Side-chain swaps in a minibinder for a bacterial HTH protein

The target is a bacterial protein containing a helix-turn-helix (HTH) domain. The site combines several helices with an extended loop and is largely hydrophobic, with some charged residues. The binder is a helical protein of 94 residues.

Target sequence: MDRPTTRVLAALELLQTQGRISGSELARKLDVDVRTVRRYIGILEELGIPITADRGRFGGYALVAGFKLPPMMFTDDEALALSVGLLAARSLGLADAAPSIASAQAKLERVMPVRLNRRLRAIDETVALDL

Starting binder: SYEEFLDSLNLEELKLWVDSKIFYAELSKEDPESEIIAAIANAASNFIFFKAANGIISKEEAIKKLEEFFKELKEVKEKGGSKKEKLEVIVKYI

Co-folded model of the target and the binder:
Amino acid sequence: MDRPTTRVLAALELLQTQGRISGSELARKLDVDVRTVRRYIGILEELGIPITADRGRFGGYALVAGFKLPPMMFTDDEALALSVGLLAARSLGLADAAPSIASAQAKLERVMPVRLNRRLRAIDETVALDL
Amino acid sequence: SYEEFLDSLNLEELKLWVDSKIFYAELSKEDPESEIIAAIANAASNFIFFKAANGIISKEEAIKKLEEFFKELKEVKEKGGSKKEKLEVIVKYI
């Protein structure tokens, strides 16, 4: 199945993790041709992602130094990160609204699978004990 | 699936989402507490799309919520709002 946005985002991930990478290496890792890689780079630039492109045998594409985006996928790990982040904010006194944090965690629990909710509750208990 | 939802976005919707990610990255650099706030904001915005990907809300509702969330959070930051005020906005959209 062709998933153009997902492949564009996979290209972005490679740029973030691999530093400077050639168009041919991107094509190989993404299983597309080099012309398609150029198209993905153009889309990323249109989205406002700052990419440098250098010619020559040591050239390739790189993100501008210091540019990094936070995670774009929502997985079990991102659900856990959200729960941990809310607990950390509460423990640091950043939110006097403990009821608001509890409400947010309840909303998260309503939409997550049972197996993940067990992990979320275990993390809540562990972080509370460490404080 | 979440990937199928992302593939459904047109360029304007994708740009909105990428712009929000750039904003969270900038917020994260201000200090260690802002790094925590930015991480929560990022996860909350992904959760909006996750709900749409799972049919809990429509795609149109998810895009509108992301627009409102990003606008409201930007306004709080631009007016010099506290980290508490930023967190209150984030929790509102979870």
């Amino acid at each position: 199945m062709d998933r153009p946005t997902t492949r564009v985002l996979a290209a972005l991930e490679l740029l973030q993790t691999q530093g400077r990478i050639s168009g041919s290496e991107l094509a190989r890792k993404l299983d597309v041709d080099v012309r398609t890689v150029r198209r993905y780079i153009g889309i990323l630039e249109e989205l406002g992602i700052p990419i440098t492109a250098d010619r020559g045998r040591f050239g390739g594409y790189a993100l501008v130094a210091g540019f990094k985006l936070p995670p774009m996928m929502f997985t079990d790990d991102e659900a856990l990160a959200l729960s941990v982040g809310l607990l950390a904010a509460r423990s640091l006194g950043l939110a006097d609204a403990a009821p608001s944090i509890a409400s947010a965690q309840a909303k998260l629990e309503r939409v997550m699978p049972v197996r993940l909710n067990r992990r979320l509750r275990a993390i809540d208990e562990t972080v509370a004990l460490d404080l | 699936s979440y990937e199928e939802f992302l593939d459904s976005l047109n360029l304007e919707e994708l740009k909105l989402w990428v712009d929000s990610k750039i904003f969270y990255a900038e917020l994260s650099k201000e200090d260690p507490e802002s790094e925590i706030i930015a991480a929560i904001a990022n996860a909350a915005s992904n959760f909006i799309f996750f709900k749409a990907a799972n049919g809990i809300i429509s795609k149109e509702e998810a895009i509108k919520k992301l627009e409102e969330f990003f606008k409201e959070l930007k306004e709080v930051k631009e007016k010099g709002g506290s980290k508490k005020e930023k967190l209150e906005v984030i929790v509102k959209y979870i």

All structures and binding outcomes here are computed, and none is measured. Each design makes its swaps in the working design, the best binder so far, and is compared with it.

Design 1. Where does L14I belong: stronger binder, weaker binder or no change? Result: No predicted change. In the binder's second helix, Ile14 touches target Thr5 and Leu47 just as leucine does. The two side chains are equally large and hydrophobic, which seems enough here. Leucine stays.

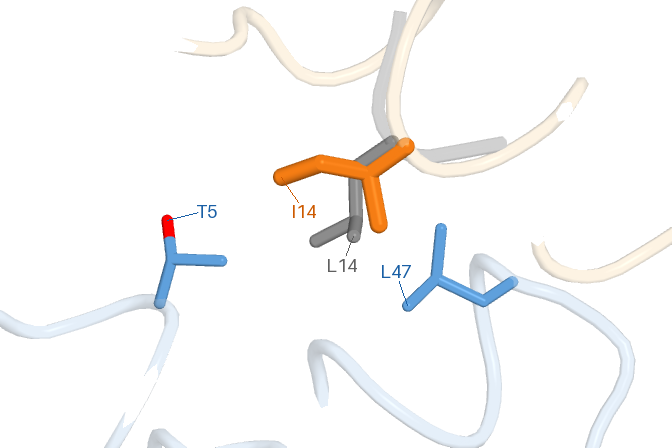
L14I beside target Thr5 and Leu47, with the old side chain gray, the new one orange and target residues blue. The close-ups each come from a single predicted structure, whose polar contacts are dashed; the text counts only contacts that most of the models share.

Design 2. Are D19E and F50Q together expected to enhance or reduce affinity? Result: Neither, so they are not kept. Binder Asp19 only grazes target Leu47, and glutamate finds no lasting partner. In the third helix, Gln50 keeps phenylalanine's contact with target Phe74 but loses Met112. Other contacts come and go, including new ones from binder Phe47, which may compensate.

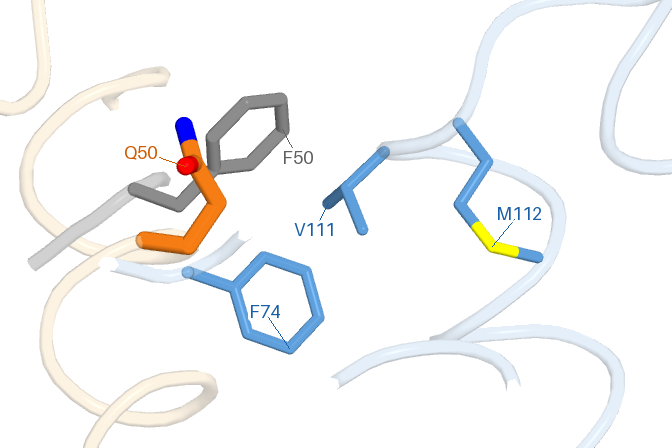
F50Q with target Phe74, Val111 and Met112.

Design 3. How does D7W change predicted binding? Result: It leaves binding about as is. Asp7, in the binder's first helix, touches target Arg3 and hydrogen-bonds to the backbone of Thr5 and Thr6 and to the Thr6 side chain. Tryptophan simply rests against Thr6. New contacts elsewhere, including a bond from the binder's Leu9 backbone to target Thr5, may offset the loss. Aspartate stays.

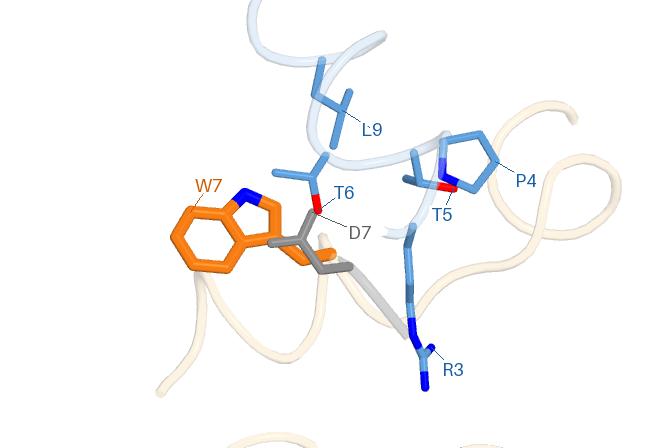
D7W with target Arg3, Thr5 and Thr6.

Design 4. Does I94M weaken or strengthen the modelled grip? Result: It strengthens it, and joins the working design. At the binder's C-terminus, isoleucine meets target Leu82, Leu86 and Ala104. Methionine keeps Leu82 and Ala104, while binder Phe50 gains target Val111 and binder Tyr24 loses target Pro70. A flexible, unbranched chain may settle better between these target helices, though the contacts alone do not explain the gain.

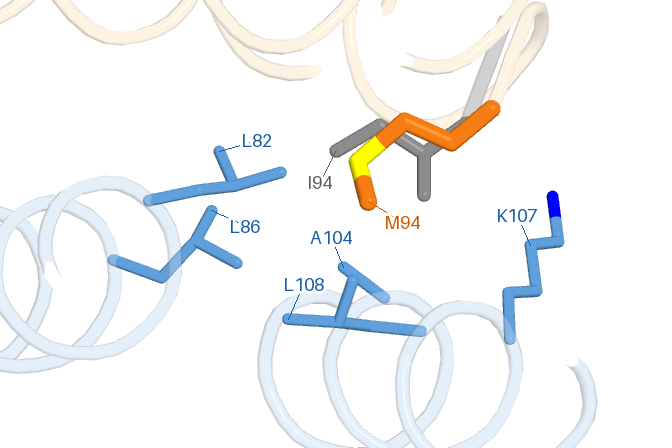
I94M among target Leu82, Leu86 and Ala104.

Design 5. Is the I22Y variant predicted to outperform the working design? Result: No, it underperforms and is dropped. Ile22, in the binder's second helix, touches target Phe67. Tyrosine adds Gly48 and Leu69 and hydrogen-bonds to the Gly48 backbone, while binder Lys84 loses its packing with target Asp96. A rigid ring may be awkward between these loops despite the added contacts.

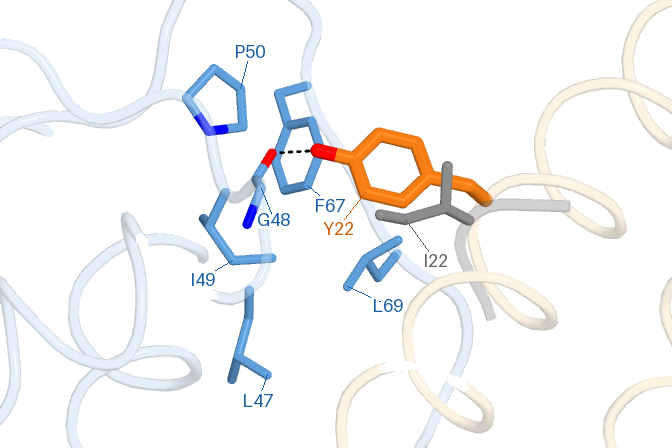
I22Y with target Gly48, Phe67 and Leu69.

Design 6. Do L14I and K21M together give a stronger binder, a weaker one or no change? Result: A far weaker binder in prediction, and both are discarded. The complex cannot be modelled reliably, so the new contacts are unknown. Binder Lys21 normally lies along target Pro70 and Met72 and hydrogen-bonds to the Pro71 backbone. Since L14I alone is neutral, suspicion falls on losing the lysine.

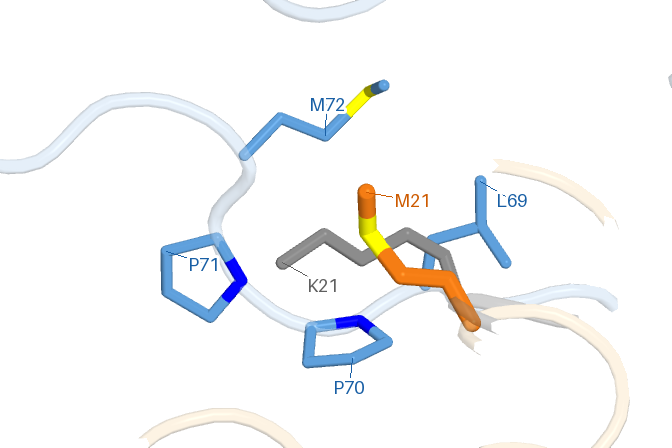
K21M beside target Pro70, Pro71 and Met72.

Design 7. Are Y2I and K92I together expected to be affinity-enhancing or affinity-reducing? Result: Reducing, and neither is kept. Binder Tyr2 hydrogen-bonds to the target's Met72 backbone and covers Met73 and Phe74, whereas isoleucine reaches only Met73. Binder position 92 gives up a glancing contact with target Lys107, and the salt bridge from binder Lys84 to target Asp96 disappears. Losing tyrosine is a plausible cause, but the pair does not isolate it.

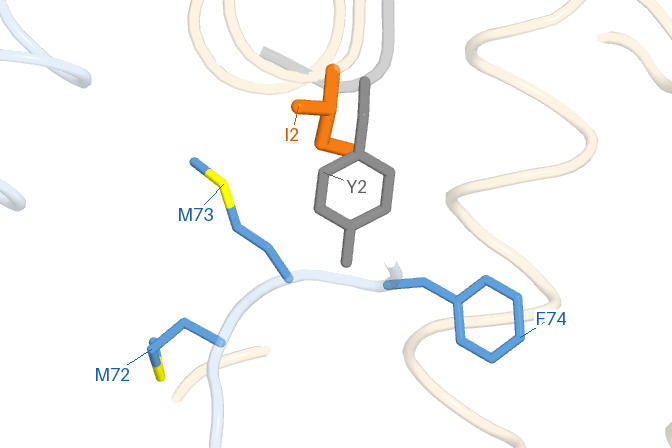
Y2I with target Met72, Met73 and Phe74.

Design 8. What does W17Y do to predicted binding? Result: It erodes it, and tryptophan stays. In the binder's second helix, both rings lie against target Met72, and tyrosine adds a hydrogen bond to that residue's backbone. The contacts do not account for the decline. Perhaps the new bond fails to repay the cost of taking a hydroxyl out of water.

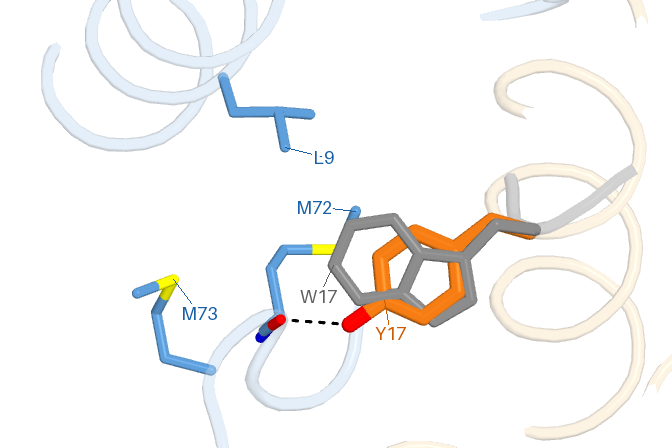
W17Y near target Leu9, Met72 and Met73.

Design 9. Does K92R loosen or tighten the predicted hold on the target? Result: Neither, the hold is essentially unchanged. Near the binder's C-terminus, lysine and arginine carry the same charge and only brush target Lys107. The position appears peripheral, and lysine stays.

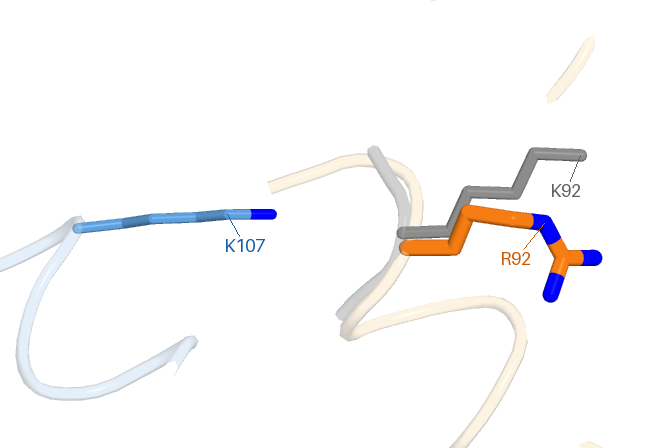
K92R near target Lys107.

Design 10. Does K21M on its own beat the working design in predicted binding? Result: No, it falls far short and is dropped. Methionine still touches target Pro70 and Met72 but has no amino group to bond to the Pro71 backbone. Binder Tyr2 and Asn46 also lose their bonds to the target backbone at Met72 and Pro71, respectively. Lysine therefore seems to steady a network along this loop, and its loss could explain design 6.

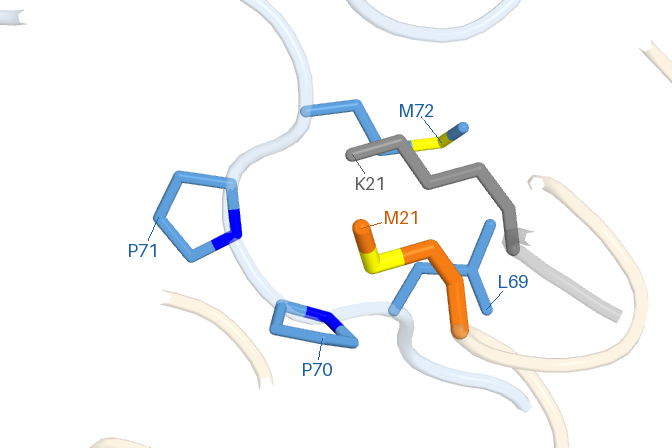
K21M with target Leu69, Pro70, Pro71 and Met72.

Design 11. Sort I22W: stronger binder, weaker binder or no change? Result: Weaker in prediction, so isoleucine stays. Tryptophan keeps the contact with target Phe67 and spreads onto Pro50 and Leu69. As with tyrosine, a larger ring touches more yet fares worse, suggesting that aromatic bulk fits this spot poorly.

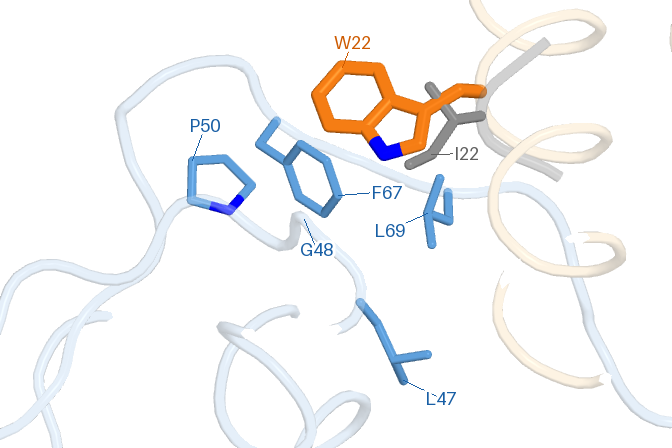
I22W with target Pro50, Phe67 and Leu69.

Design 12. Should N46Q be expected to raise or lower affinity? Result: To lower it sharply, and it is dropped. Asn46, in the binder's third helix, hydrogen-bonds to the target backbone at Pro71 and Met73 and touches Phe74. With glutamine, no dependable bound arrangement emerges. The amide is retained but sits one carbon farther out, so exact reach probably matters.

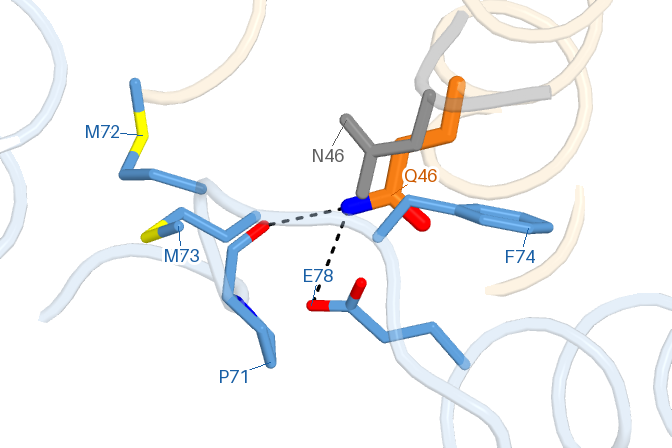
N46Q beside target Pro71, Met73 and Phe74.

Design 13. How does A43G affect modelled binding? Result: It boosts it, and is carried forward. Ala43, in the binder's third helix, presses against target Leu82, while glycine only skims Leu82 and Phe74. Glycine usually destabilizes helices, but removing the methyl group may let the surfaces seat more comfortably. The contacts do not establish this.

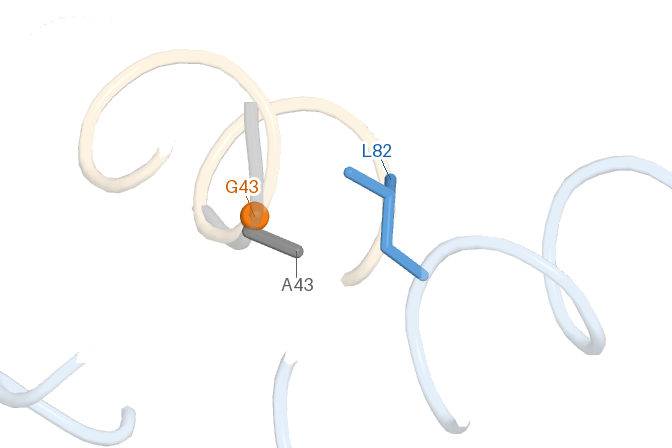
A43G beside target Leu82.

Design 14. Do W17F and I22K together weaken or strengthen the predicted grip? Result: They strengthen it, and both enter the working design. Binder Phe17 keeps the contact with target Met72 without tyrosine's hydroxyl. Binder Lys22 leaves target Phe67, lies along Gly48 and Leu69, and hydrogen-bonds to the Leu47 and Gly48 backbone. Its slender chain and positive tip may suit the carbonyls at this helix end better than a ring does. Neither swap is tested alone, so the credit belongs to the pair.

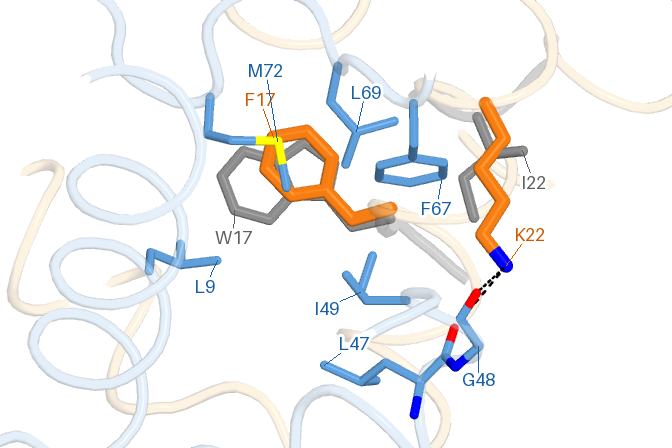
W17F and I22K with target Leu47, Gly48, Leu69 and Met72.

Design 15. Is the variant with N46L and E88I predicted to outdo the working design? Result: No, it does far worse and is discarded. Binder Leu46 touches target Met72 and Phe74 but cannot reproduce asparagine's backbone bonds. Binder Ile88 removes a negative charge near target Asp96 and grazes Ala97. That relief should be harmless, so, given design 12, position 46 is the likelier cause, though it is not isolated.

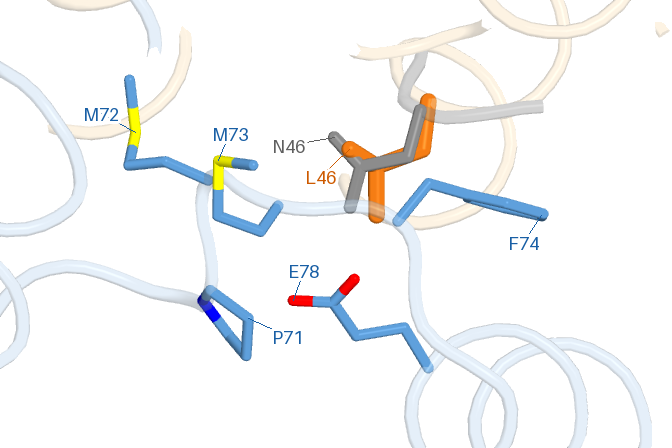
N46L with target Pro71, Met72, Met73 and Phe74.

Design 16. Does Y2L make a stronger binder, a weaker one or no difference? Result: A much weaker binder in prediction, so tyrosine stays. Like isoleucine earlier, leucine touches only target Met73, losing Phe74 and the bond to the Met72 backbone. Binder Asp7 also loses packing with target Thr6. Hydrophobicity alone seems unable to replace tyrosine's reach and hydrogen bonding.

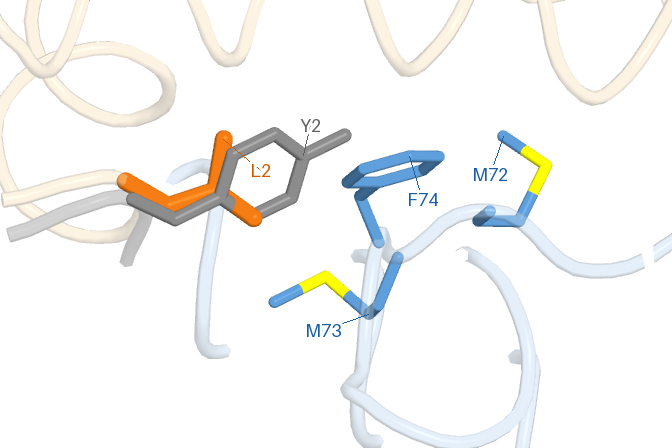
Y2L beside target Met72, Met73 and Phe74.

Design 17. In the present working design, is D7W expected to enhance or reduce affinity? Result: To reduce it, and aspartate stays. Tryptophan touches target Thr6 and Ala10 but again gives up the bonds to Thr5 and Thr6. This time the compensating bond from binder Leu9 does not appear, and binder Lys22 loses its bond to target Gly48. The swap's cost apparently depends on the rest of the binder.

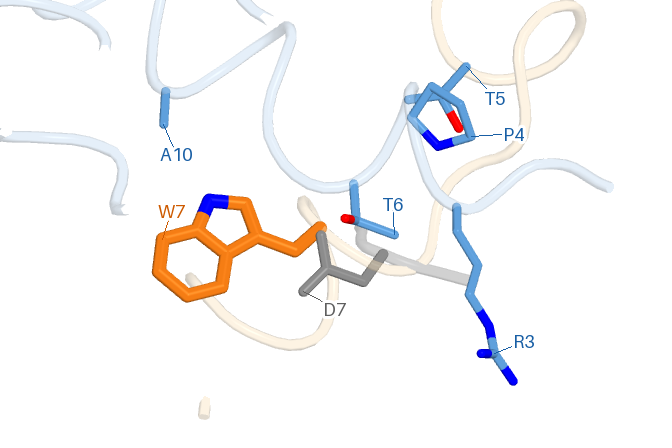
D7W with target Arg3, Thr5, Thr6 and Ala10.

Design 18. What does K84N do to predicted binding? Result: It leaves it much the same, and is not kept. Lys84, in the binder's last helix, lies along target Leu94, Ala95 and Asp96, forming a salt bridge with Asp96. Asparagine instead hydrogen-bonds to Asp96 and, backbone to backbone, to Leu94. One polar arrangement seems to stand in for the other.

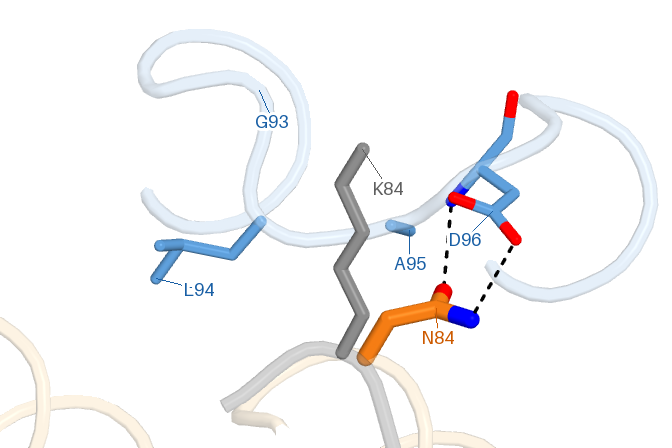
K84N with target Leu94, Ala95 and Asp96.

Design 19. Do L14F and E88M together tighten or loosen the modelled grip? Result: They loosen it and are dropped. Binder Phe14 adds target Val8 and Leu9 to its contacts with Thr5 and Leu47, while binder Met88 trades the like-charge approach to target Asp96 for contact with Ser100. However, binder Lys22 loses its bond to target Gly48, and binder Glu33 and Ile37 lose target Leu94. The ring may displace the binder, but either swap could be responsible.

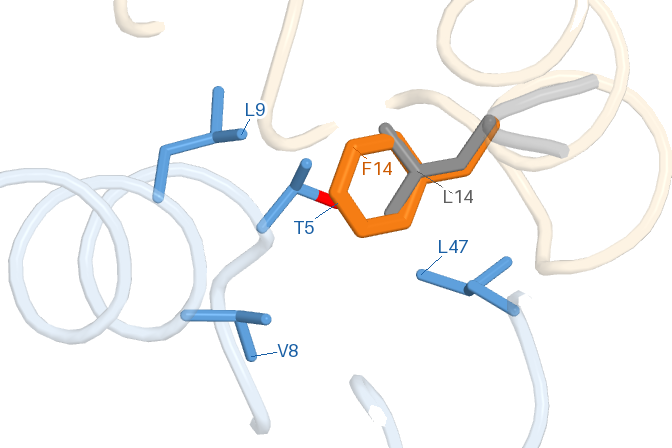
L14F with target Thr5, Val8, Leu9 and Leu47.

The best design overall carries W17F, I22K, A43G and I94M. It is predicted to bind far better than the starting binder, and its interface is modelled with confidence.

Final binder: SYEEFLDSLNLEELKLFVDSKKFYAELSKEDPESEIIAAIANGASNFIFFKAANGIISKEEAIKKLEEFFKELKEVKEKGGSKKEKLEVIVKYM

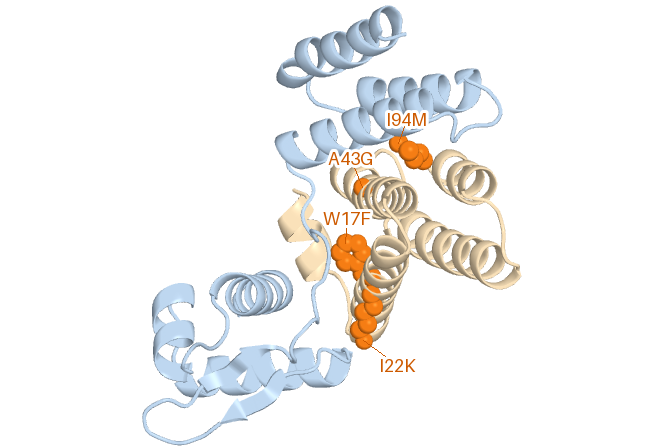
The final complex, with the target pale blue, the binder pale orange and side chains that differ from the start as orange spheres.

What does this target want? Above all, the predictions favor precise hydrogen bonds to its backbone from Pro71 to Met73, supplied by binder Tyr2, Lys21 and Asn46. Binder Asp7 is preferred beside target Thr5 and Thr6, and Phe17 with Lys22 is favored as a pair facing target Met72 and the Leu47–Gly48 backbone.

Against the hydrophobic helices around target Leu82, the models favor glycine at binder position 43 and flexible methionine at 94. Binder Ile40 and Phe47 also line this face, though neither is varied. Position 14 accepts leucine or isoleucine, 84 lysine or asparagine, and 92 lysine or arginine.

The predictions argue against aliphatic replacements at binder positions 2, 21 and 46, a longer amide at 46, tyrosine at 17, tryptophan at 7 and large rings at 22. On this surface, they favor preserving well-placed backbone bonds over simply adding contact.